The target was a type II toxin-antitoxin system death-on-curing family toxin from Fusobacteriales.

Target sequence: MNKLNYENIVEIHSKVIENYGGLDGVRDDNALRSSAEQIYQSFGEEELYPSIEEKIARLGYSIITNHPCLDGNKRTGFTTMLVMLDINNIEVDIVKVQQSAEFIENVAAGKISYEEVIKWIKDIII

Starting nanobody (VHH) sequence, numbered sequentially: EVQLVESGGGVVQPGGSLRLSCAASGFTLGSYDMYWYRQAAGIERELIAAIYRRGTTTYVDSVKGRFTISRDNSENTMYLQMNSLRAEDTGLYYCARPYLRLLERLGLGLPDSWGQGTLVTVSS

Computed backbone of the complex, before any changes:
């Protein structure tokens, strides 16, 4: 699969801040690097996150809930998930994506689980 | 240079129909996902319809069954057929090439390409 590295996610964050306002910057560089790397890790011969949906959900969920950036963590996590889908040529229903703001707010508020984010990703894929 | 030019707007009575066009230049329209947005007075632009490069279409609930997005790749033009128009459909209509596709090409997350808009007025 095509991958995003730490530098790509920082660039996404900077663009989010340019478009929506807030403080540009990463509060916890090591946490963000770990989040970006962990989704590809294996324990023995088994990947921790075997499907693309699981990998994307883990990264987005981690950014949204762990707040590694100074500002814009919700939008950065949300946009990162969409960028990962796009670079892997996975078509998404952009109408459903547009309607997902409340869902993302609820992820940030702790009302939506990681498994529910996986389901949301599967639901927006065409 | 990428350009999108909307046309076909006008004044129509409730229940009427209009067909909007989006002429594209500087890129092959059929190789991209393409969107229609509308903007009513005092409201942010909203995406209302999409056609994907594989031909699938999706719509917001408020226009499903009334609006149909299509394209003609030989004319490099996208269309929005609007039927059963309501007063709530009044606004500026824009076609756009999606932001995420531009991000991939440019690597910098540059903004979407937009046209100038075409005005639709559903008058009482």
């Amino acid at each position: 699969m095509n991958k995003l590295n730490y530098e790509n996610i920082v660039e996404i964050h900077s663009k989010v801040i340019e478009n929506y306002g807030g403080l540009d910057g990463v509060r916890d560089d090591n946490a963000l690097r770990s989040s970006a790397e962990q989704i590809y890790q294996s324990f023995g011969e088994e990947e921790l996150y075997p499907s693309i949906e699981e990998k994307i959900a883990r990264l987005g969920y981690s950014i949204i809930t762990n707040h590694p950036c100074l500002d814009g963590n919700k939008r950065t996590g949300f946009t990162t998930m969409l960028v990962m889908l796009d670079i892997n040529n996975i078509e998404v229903d952009i109408v459903k994506v547009q309607q997902s703001a409340e869902f993302i707010e609820n992820v940030a508020a702790g009302k939506i689980s990681y498994e529910e984010v996986i389901k949301w990703i599967k639901d927006i894929i065409i | 240079e990428v350009q999108l030019v909307e046309s076909g707007g006008g004044v129509v009575q409730p229940g009427g129909s209009l067909r909007l066009s989006c002429a594209a230049s500087g890129f092959t329209l059929g190789s991209y996902d393409m969107y229609w947005y509308r903007q009513a007075a005092g409201i942010e632009r909203e995406l209302i319809a999409a056609i994907y490069r594989r031909g699938t279409t999706t719509y917001v609930d408020s226009v499903k069954g009334r609006f149909t997005i299509s394209r003609d790749n030989s004319e490099n033009t996208m269309y929005l057929q609007m039927n059963s128009l309501r007063a709530e459909d009044t606004g500026l209509y824009y076609c756009a090439r999606p932001y995420l596709r531009l991000l991939e090409r440019l690597g910098l997350g540059l903004p979407d390409s937009w046209g100038q808009g075409t005005l639709v007025t559903v008058s009482s």

All structures and changes in binding were computational predictions, and none was measured experimentally.

In round 1, the binder variant p.Tyr52Ile was assessed and was predicted to bind far less strongly than the parent sequence, here the starting design. Tyr52, in CDR2, had packed against target Ile94 and Ile126 and hydrogen-bonded to the Ile94 backbone. The variant could not be placed reliably, plausibly because isoleucine lacks both the ring and the hydroxyl.

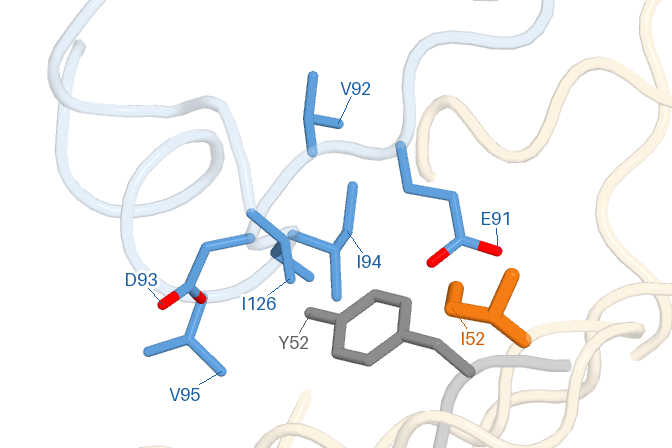
Binder p.Tyr52Ile is shown with target Glu91 to Val95 and Ile126 (old side chain gray, new side chain orange, target residues blue). These views use one predicted model apiece and draw its polar contacts as dashes; the description keeps to bonds found in a majority of the models.

In round 2, p.Gly109Asn made the modelled interaction weaker than that of the parent sequence. Gly109, in CDR3, had no stable target contact, and the variant's placement was uncertain, so contacts did not explain the loss. The loop may need the backbone freedom of glycine here.

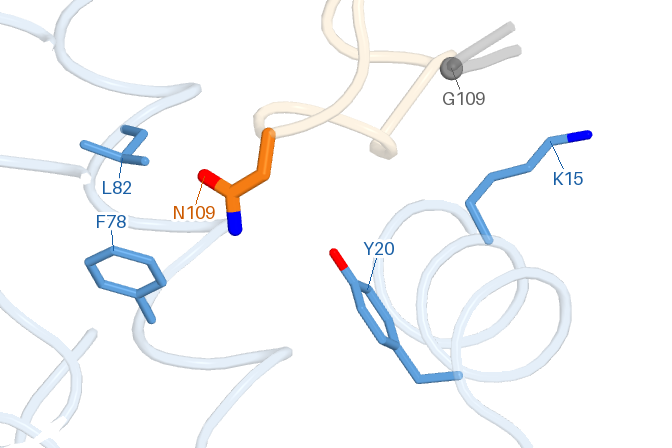
The p.Gly109Asn variant is overlaid on the parent pose, with target Lys15, Tyr20, Phe78 and Leu82.

The round 3 replacement, p.Tyr52Met, was predicted to be unfavorable for binding. No dependable arrangement of the complex emerged. Although flexible and hydrophobic, methionine probably could not reproduce the flat packing surface of tyrosine or its hydrogen bond to target Ile94.

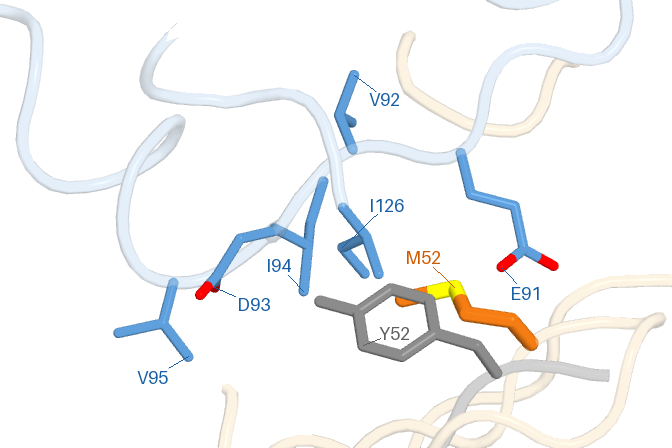
Binder p.Tyr52Met is shown with target Glu91 to Val95 and Ile126.

According to the model, p.Leu108His in round 4 likely had little effect on binding, and it was not retained. In CDR3, Leu108 had only grazed target Lys15, whereas histidine lay against target Phe78 and Leu82, and binder Leu106 gained contact with target Thr79. The cost of partly burying a polar ring may have offset this added packing.

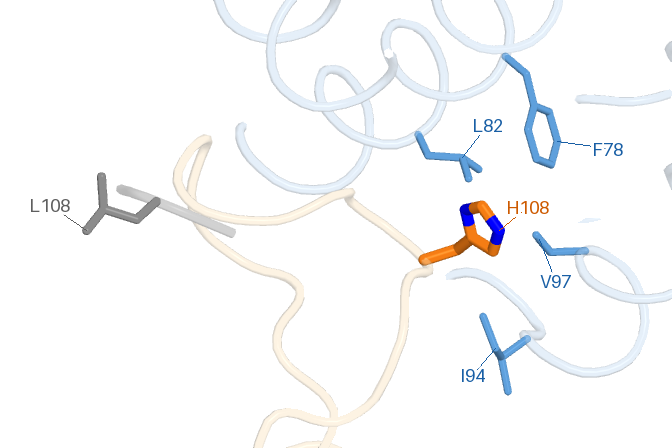
Binder p.Leu108His is shown with target Phe78, Leu82, Ile94 and Val97, the parent overlaid on the new pose.

With p.Arg53Lys in round 5, predicted binding weakened. Arg53, in CDR2, had made only marginal contact with target Glu91, and the lysine variant had no well-defined binding mode. Because the positive charge was preserved, the reach or shape of arginine may have mattered, although so slight a contact explained little.

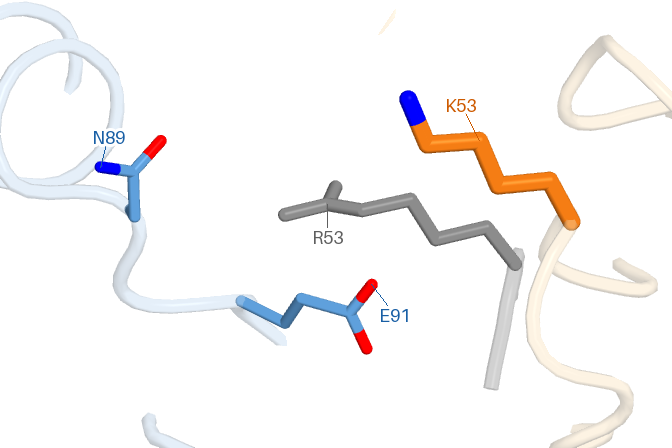
Binder p.Arg53Lys is shown with target Asn89 and Glu91.

In round 6, the p.Leu100Phe variant was predicted to bind about as strongly as the parent sequence, which was kept. The binder shifted, and this CDR3 position exchanged a glancing contact with target Asp86 for one with target Ile94. Neither hydrophobic side chain appeared to contribute much to the interface.

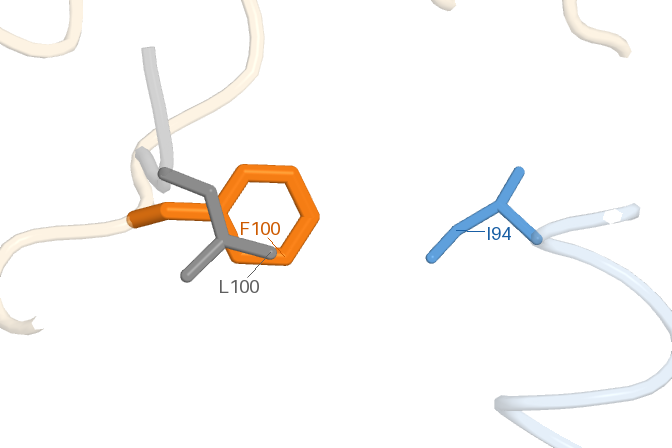
Binder p.Leu100Phe is shown with target Ile94, the parent overlaid on the new pose.

Relative to the parent sequence, p.Thr58Asp in round 7 made the computed interaction far weaker. Thr58, in CDR2, had both hydrogen-bonded to and rested against target Asp93, whereas the variant could not be positioned with confidence. Aspartate removed a hydroxyl donor and would set one carboxylate beside another, probably turning an attraction into a repulsion.

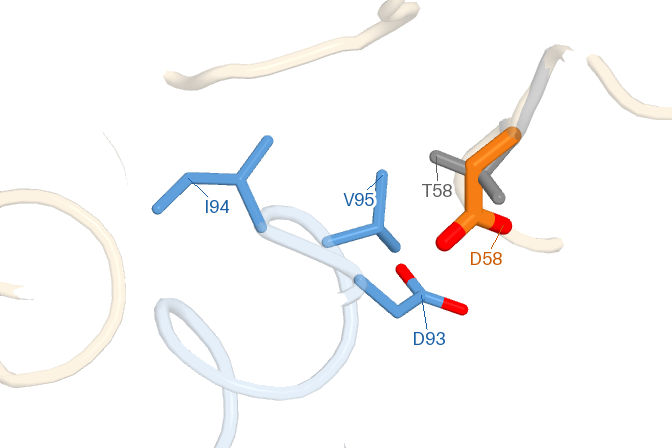
The p.Thr58Asp variant is overlaid on the parent pose, with target Asp93, Ile94 and Val95.

In round 8, p.Tyr52His was unfavorable for predicted binding, and the bound geometry was uncertain. Histidine is aromatic and can form hydrogen bonds, but it is shorter than tyrosine. It may have been unable to reach the target Ile94 backbone while also covering target Ile126.

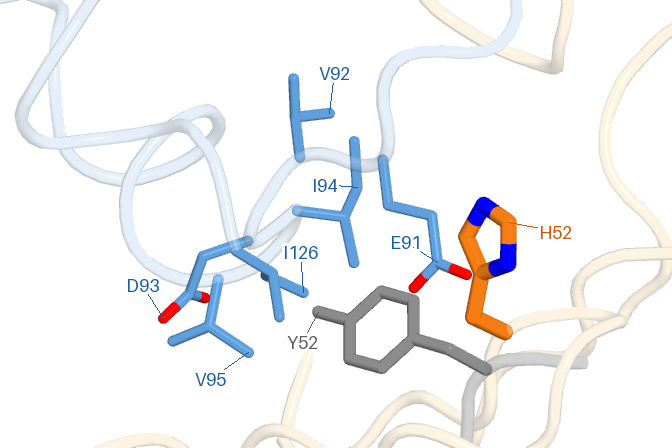
Binder p.Tyr52His is shown with target Glu91 to Val95 and Ile126.

The model indicated that p.Arg54His, in round 9, likely diminished binding. Arg54, in CDR2, had lain against target Glu91, and no reliable complex was obtained with histidine. A long cationic side chain presumably suited this acidic neighbor better than a short, largely neutral ring.

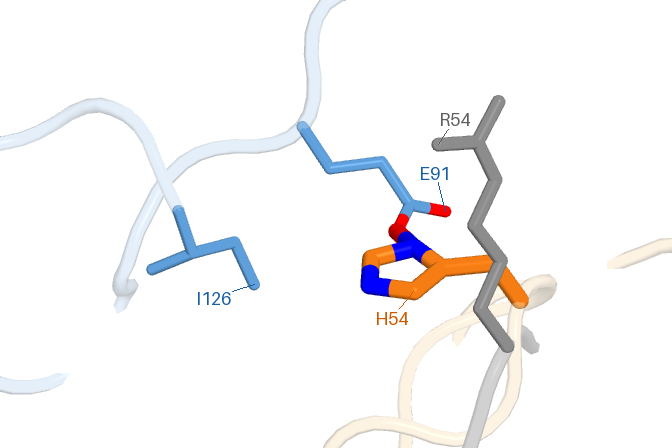
Binder p.Arg54His is shown with target Glu91 and Ile126.

With p.Gly107Leu in round 10, predicted binding improved greatly, and the variant became the parent sequence. Gly107, in CDR3, had made no persistent contact. Leucine packed against Lys15, Val16 and Asn19 on a target helix, and the backbones of binder Leu106 and Leu107 hydrogen-bonded to target Tyr20. Packing on target Glu91 passed from binder Arg54 to Tyr52. The added hydrophobic side chain probably anchored the loop against this helix.

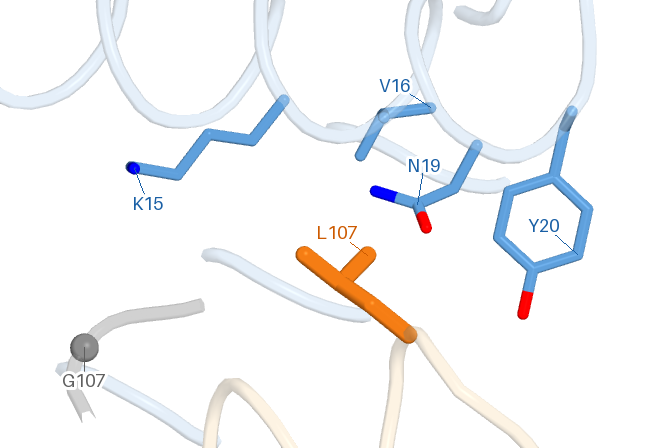
Binder p.Gly107Leu is shown with target Lys15, Val16, Asn19 and Tyr20, the earlier binder overlaid on the new pose.

In round 11, the p.Leu107His variant was expected to bind far less strongly than the new parent sequence. The binder shifted, histidine merely brushed target Asn19, and binder Leu106 lost its hydrogen bond to target Tyr20 and its packing on target Leu82. Contact with target Glu91 reverted from binder Tyr52 to Arg54. Position 107 thus seemed to need aliphatic character as well as bulk.

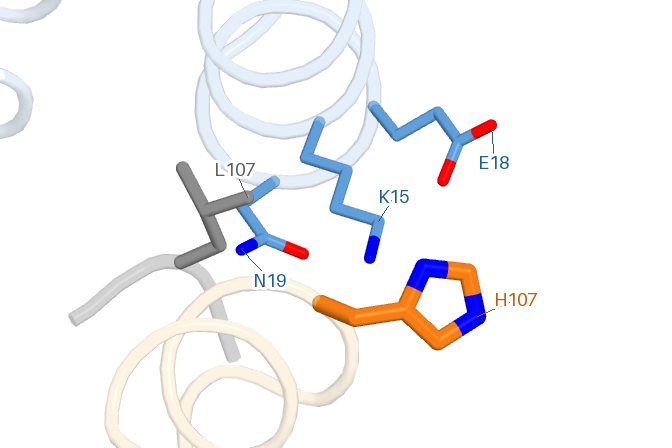
Binder p.Leu107His is shown with target Lys15, Glu18 and Asn19, the parent overlaid on the new pose.

In round 12, p.Thr56Met made the modelled interaction neither clearly stronger nor weaker, and it was not carried forward. Thr56, in CDR2, had packed against target Ile126. Methionine kept that contact and reached target Glu91, while binder Thr58 also met target Ile126. Extra nonpolar contact here apparently offered little.

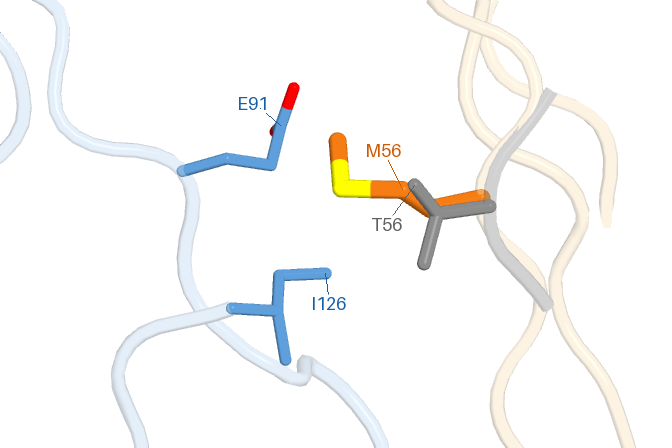
Binder p.Thr56Met is shown with target Glu91 and Ile126.

The round 13 replacement, p.Leu106Val, was predicted to be roughly neutral for binding and was not adopted. Valine preserved both the packing of this CDR3 residue on target Leu82 and its backbone hydrogen bond to target Tyr20, suggesting that a smaller aliphatic side chain sufficed. Binder Leu102 gained contact with target Val92, and binder Arg54 replaced Tyr52 against target Glu91.

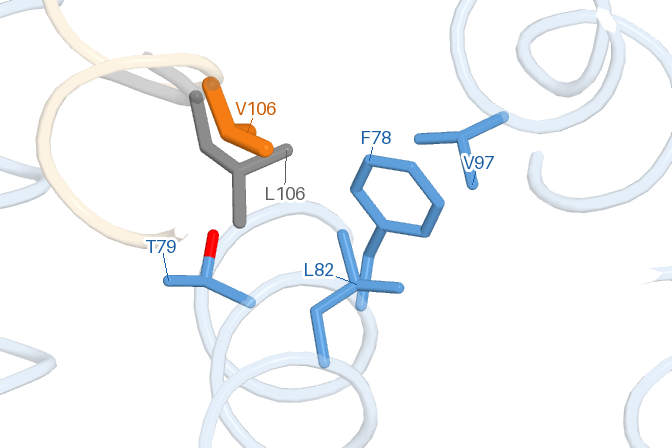
Binder p.Leu106Val is shown with target Phe78, Thr79, Leu82 and Val97.

Judging from the model, p.Tyr52Trp in round 14 likely diminished binding greatly. Tyrosine had contacted target Glu91, Ile94 and Ile126 and hydrogen-bonded to the Ile94 backbone, but the tryptophan variant had no credible placement. Together with the isoleucine, methionine and histidine results, this suggested that the site required the particular size and hydroxyl position of tyrosine.

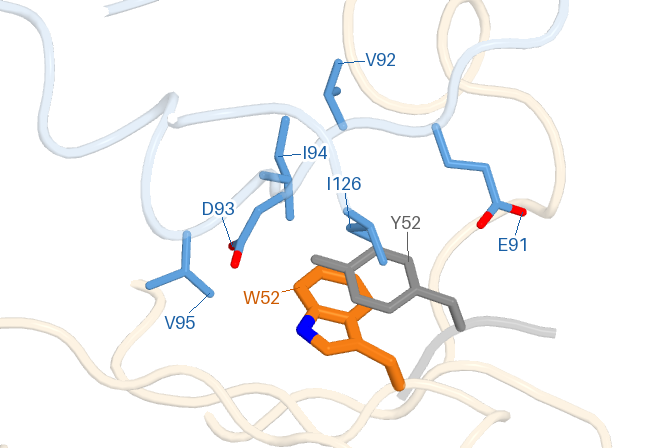
Binder p.Tyr52Trp is shown with target Glu91 to Val95 and Ile126.

With p.Thr56Arg in round 15, computed binding improved, and the replacement joined p.Gly107Leu in the parent sequence. Arginine retained the packing on target Ile126 and added a hydrogen bond to its backbone. Because Ile126 ends the target chain, a positive charge may have been well suited there. Elsewhere, binder Arg101 formed a salt bridge with target Asp86 and a hydrogen bond to its backbone, and binder Arg54 took over from Tyr52 against target Glu91.

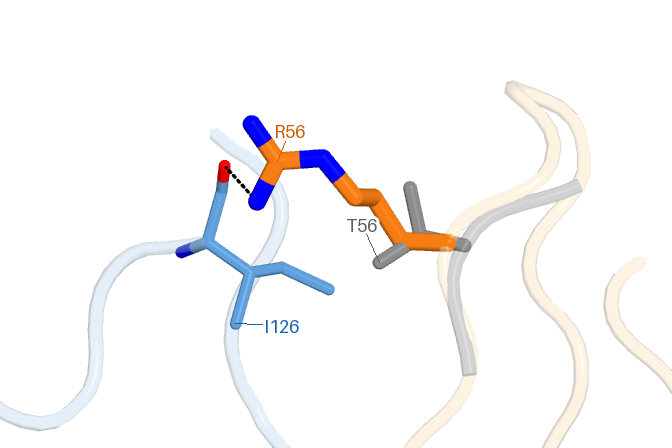
Binder p.Thr56Arg is shown with target Ile126.

In round 16, the p.Arg101Thr variant was predicted to bind about as strongly as the parent sequence and was not kept. Threonine at this CDR3 position scarcely reached target Asp86, losing both the salt bridge and the hydrogen bond, and binder Arg56 lost its hydrogen bond to target Ile126. These polar contacts therefore seemed dispensable and were unlikely to explain the preceding gain by themselves.

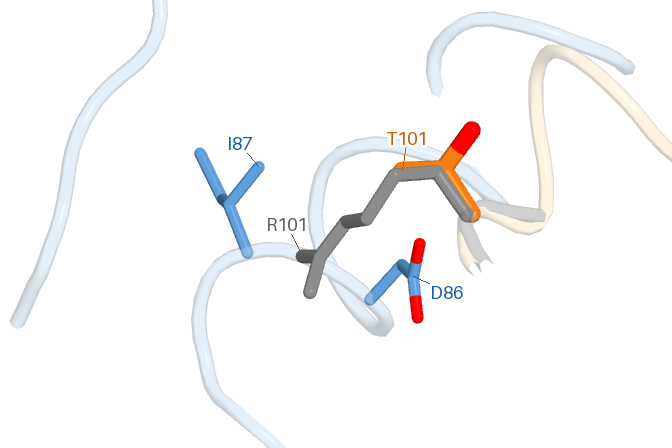
Binder p.Arg101Thr is shown with target Asp86 and Ile87.

Relative to the parent sequence, p.Arg56Trp in round 17 made the predicted interaction weaker. Tryptophan lay against target Glu91 and Ile126 without the hydrogen bond of arginine. Binder Arg54 lost its packing on target Glu91, and binder Arg101 its bonds to target Asp86. New packing by binder Tyr52, Thr58 and Leu107, on target Glu91, Ile126 and Asn19 respectively, did not compensate. As with methionine, uncharged bulk seemed less useful here than a positive charge.

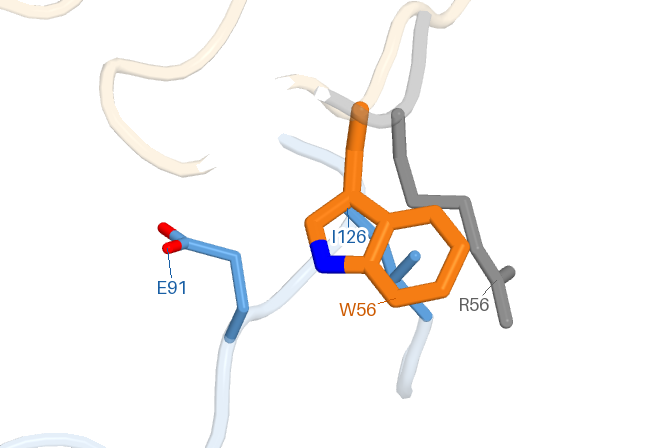
Binder p.Arg56Trp is shown with target Glu91 and Ile126.

In round 18, p.Pro111Val was predicted to be favorable for binding and was retained. Neither proline nor valine at this CDR3 position made sustained contact with the target, but the adjacent binder Leu110 newly packed against target Ile94 and Gln98. The effect was probably indirect, with removal of the proline ring freeing the backbone to bring Leu110 into place.

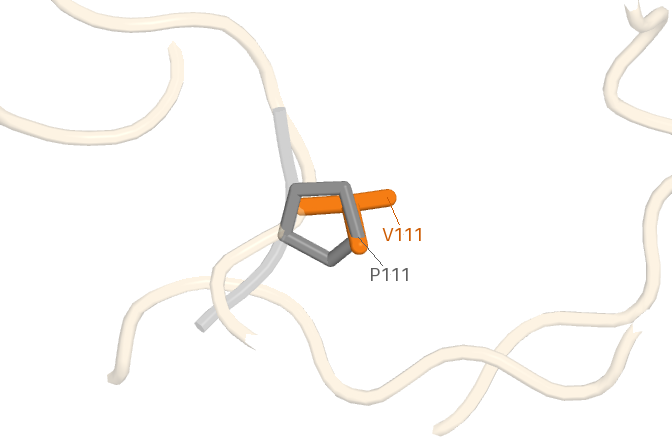
Binder p.Pro111Val is shown with no target residue near enough to be drawn.

The best design overall carried p.Thr56Arg, p.Gly107Leu and p.Pro111Val. It had a confidently modelled interface and was predicted to bind far more strongly than the starting design.

Final sequence: EVQLVESGGGVVQPGGSLRLSCAASGFTLGSYDMYWYRQAAGIERELIAAIYRRGRTTYVDSVKGRFTISRDNSENTMYLQMNSLRAEDTGLYYCARPYLRLLERLLLGLVDSWGQGTLVTVSS

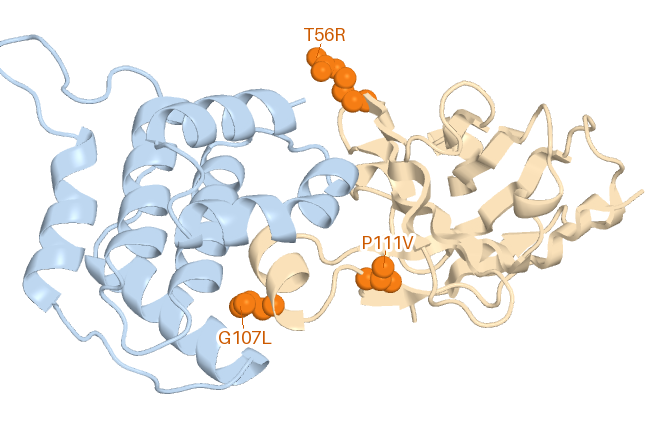
The whole final complex is shown with the target pale blue, the binder pale orange and the side chains that differ from the start as orange spheres.

In CDR2 of the binder, the predictions favored tyrosine at 52 against target Ile94 and Ile126, a small hydroxyl-bearing threonine at 58 facing target Asp93, and arginines at 53, 54 and 56 near target Glu91 and the chain end. In CDR3, they favored aliphatic side chains, with leucine at 107 against target Lys15 and Val16, leucine or valine at 106 against target Leu82, and valine over proline at 111, beside Leu110 on target Ile94 and Gln98. Binder Tyr35, Leu47, Val60, Leu102 and Leu103 supplied further packing but were not varied, while positions 100, 101 and 108 each tolerated the one alternative tried. The predictions argued against replacing binder Tyr52, exchanging the CDR2 arginines, or introducing aspartate at 58, histidine at 107 or asparagine at 109.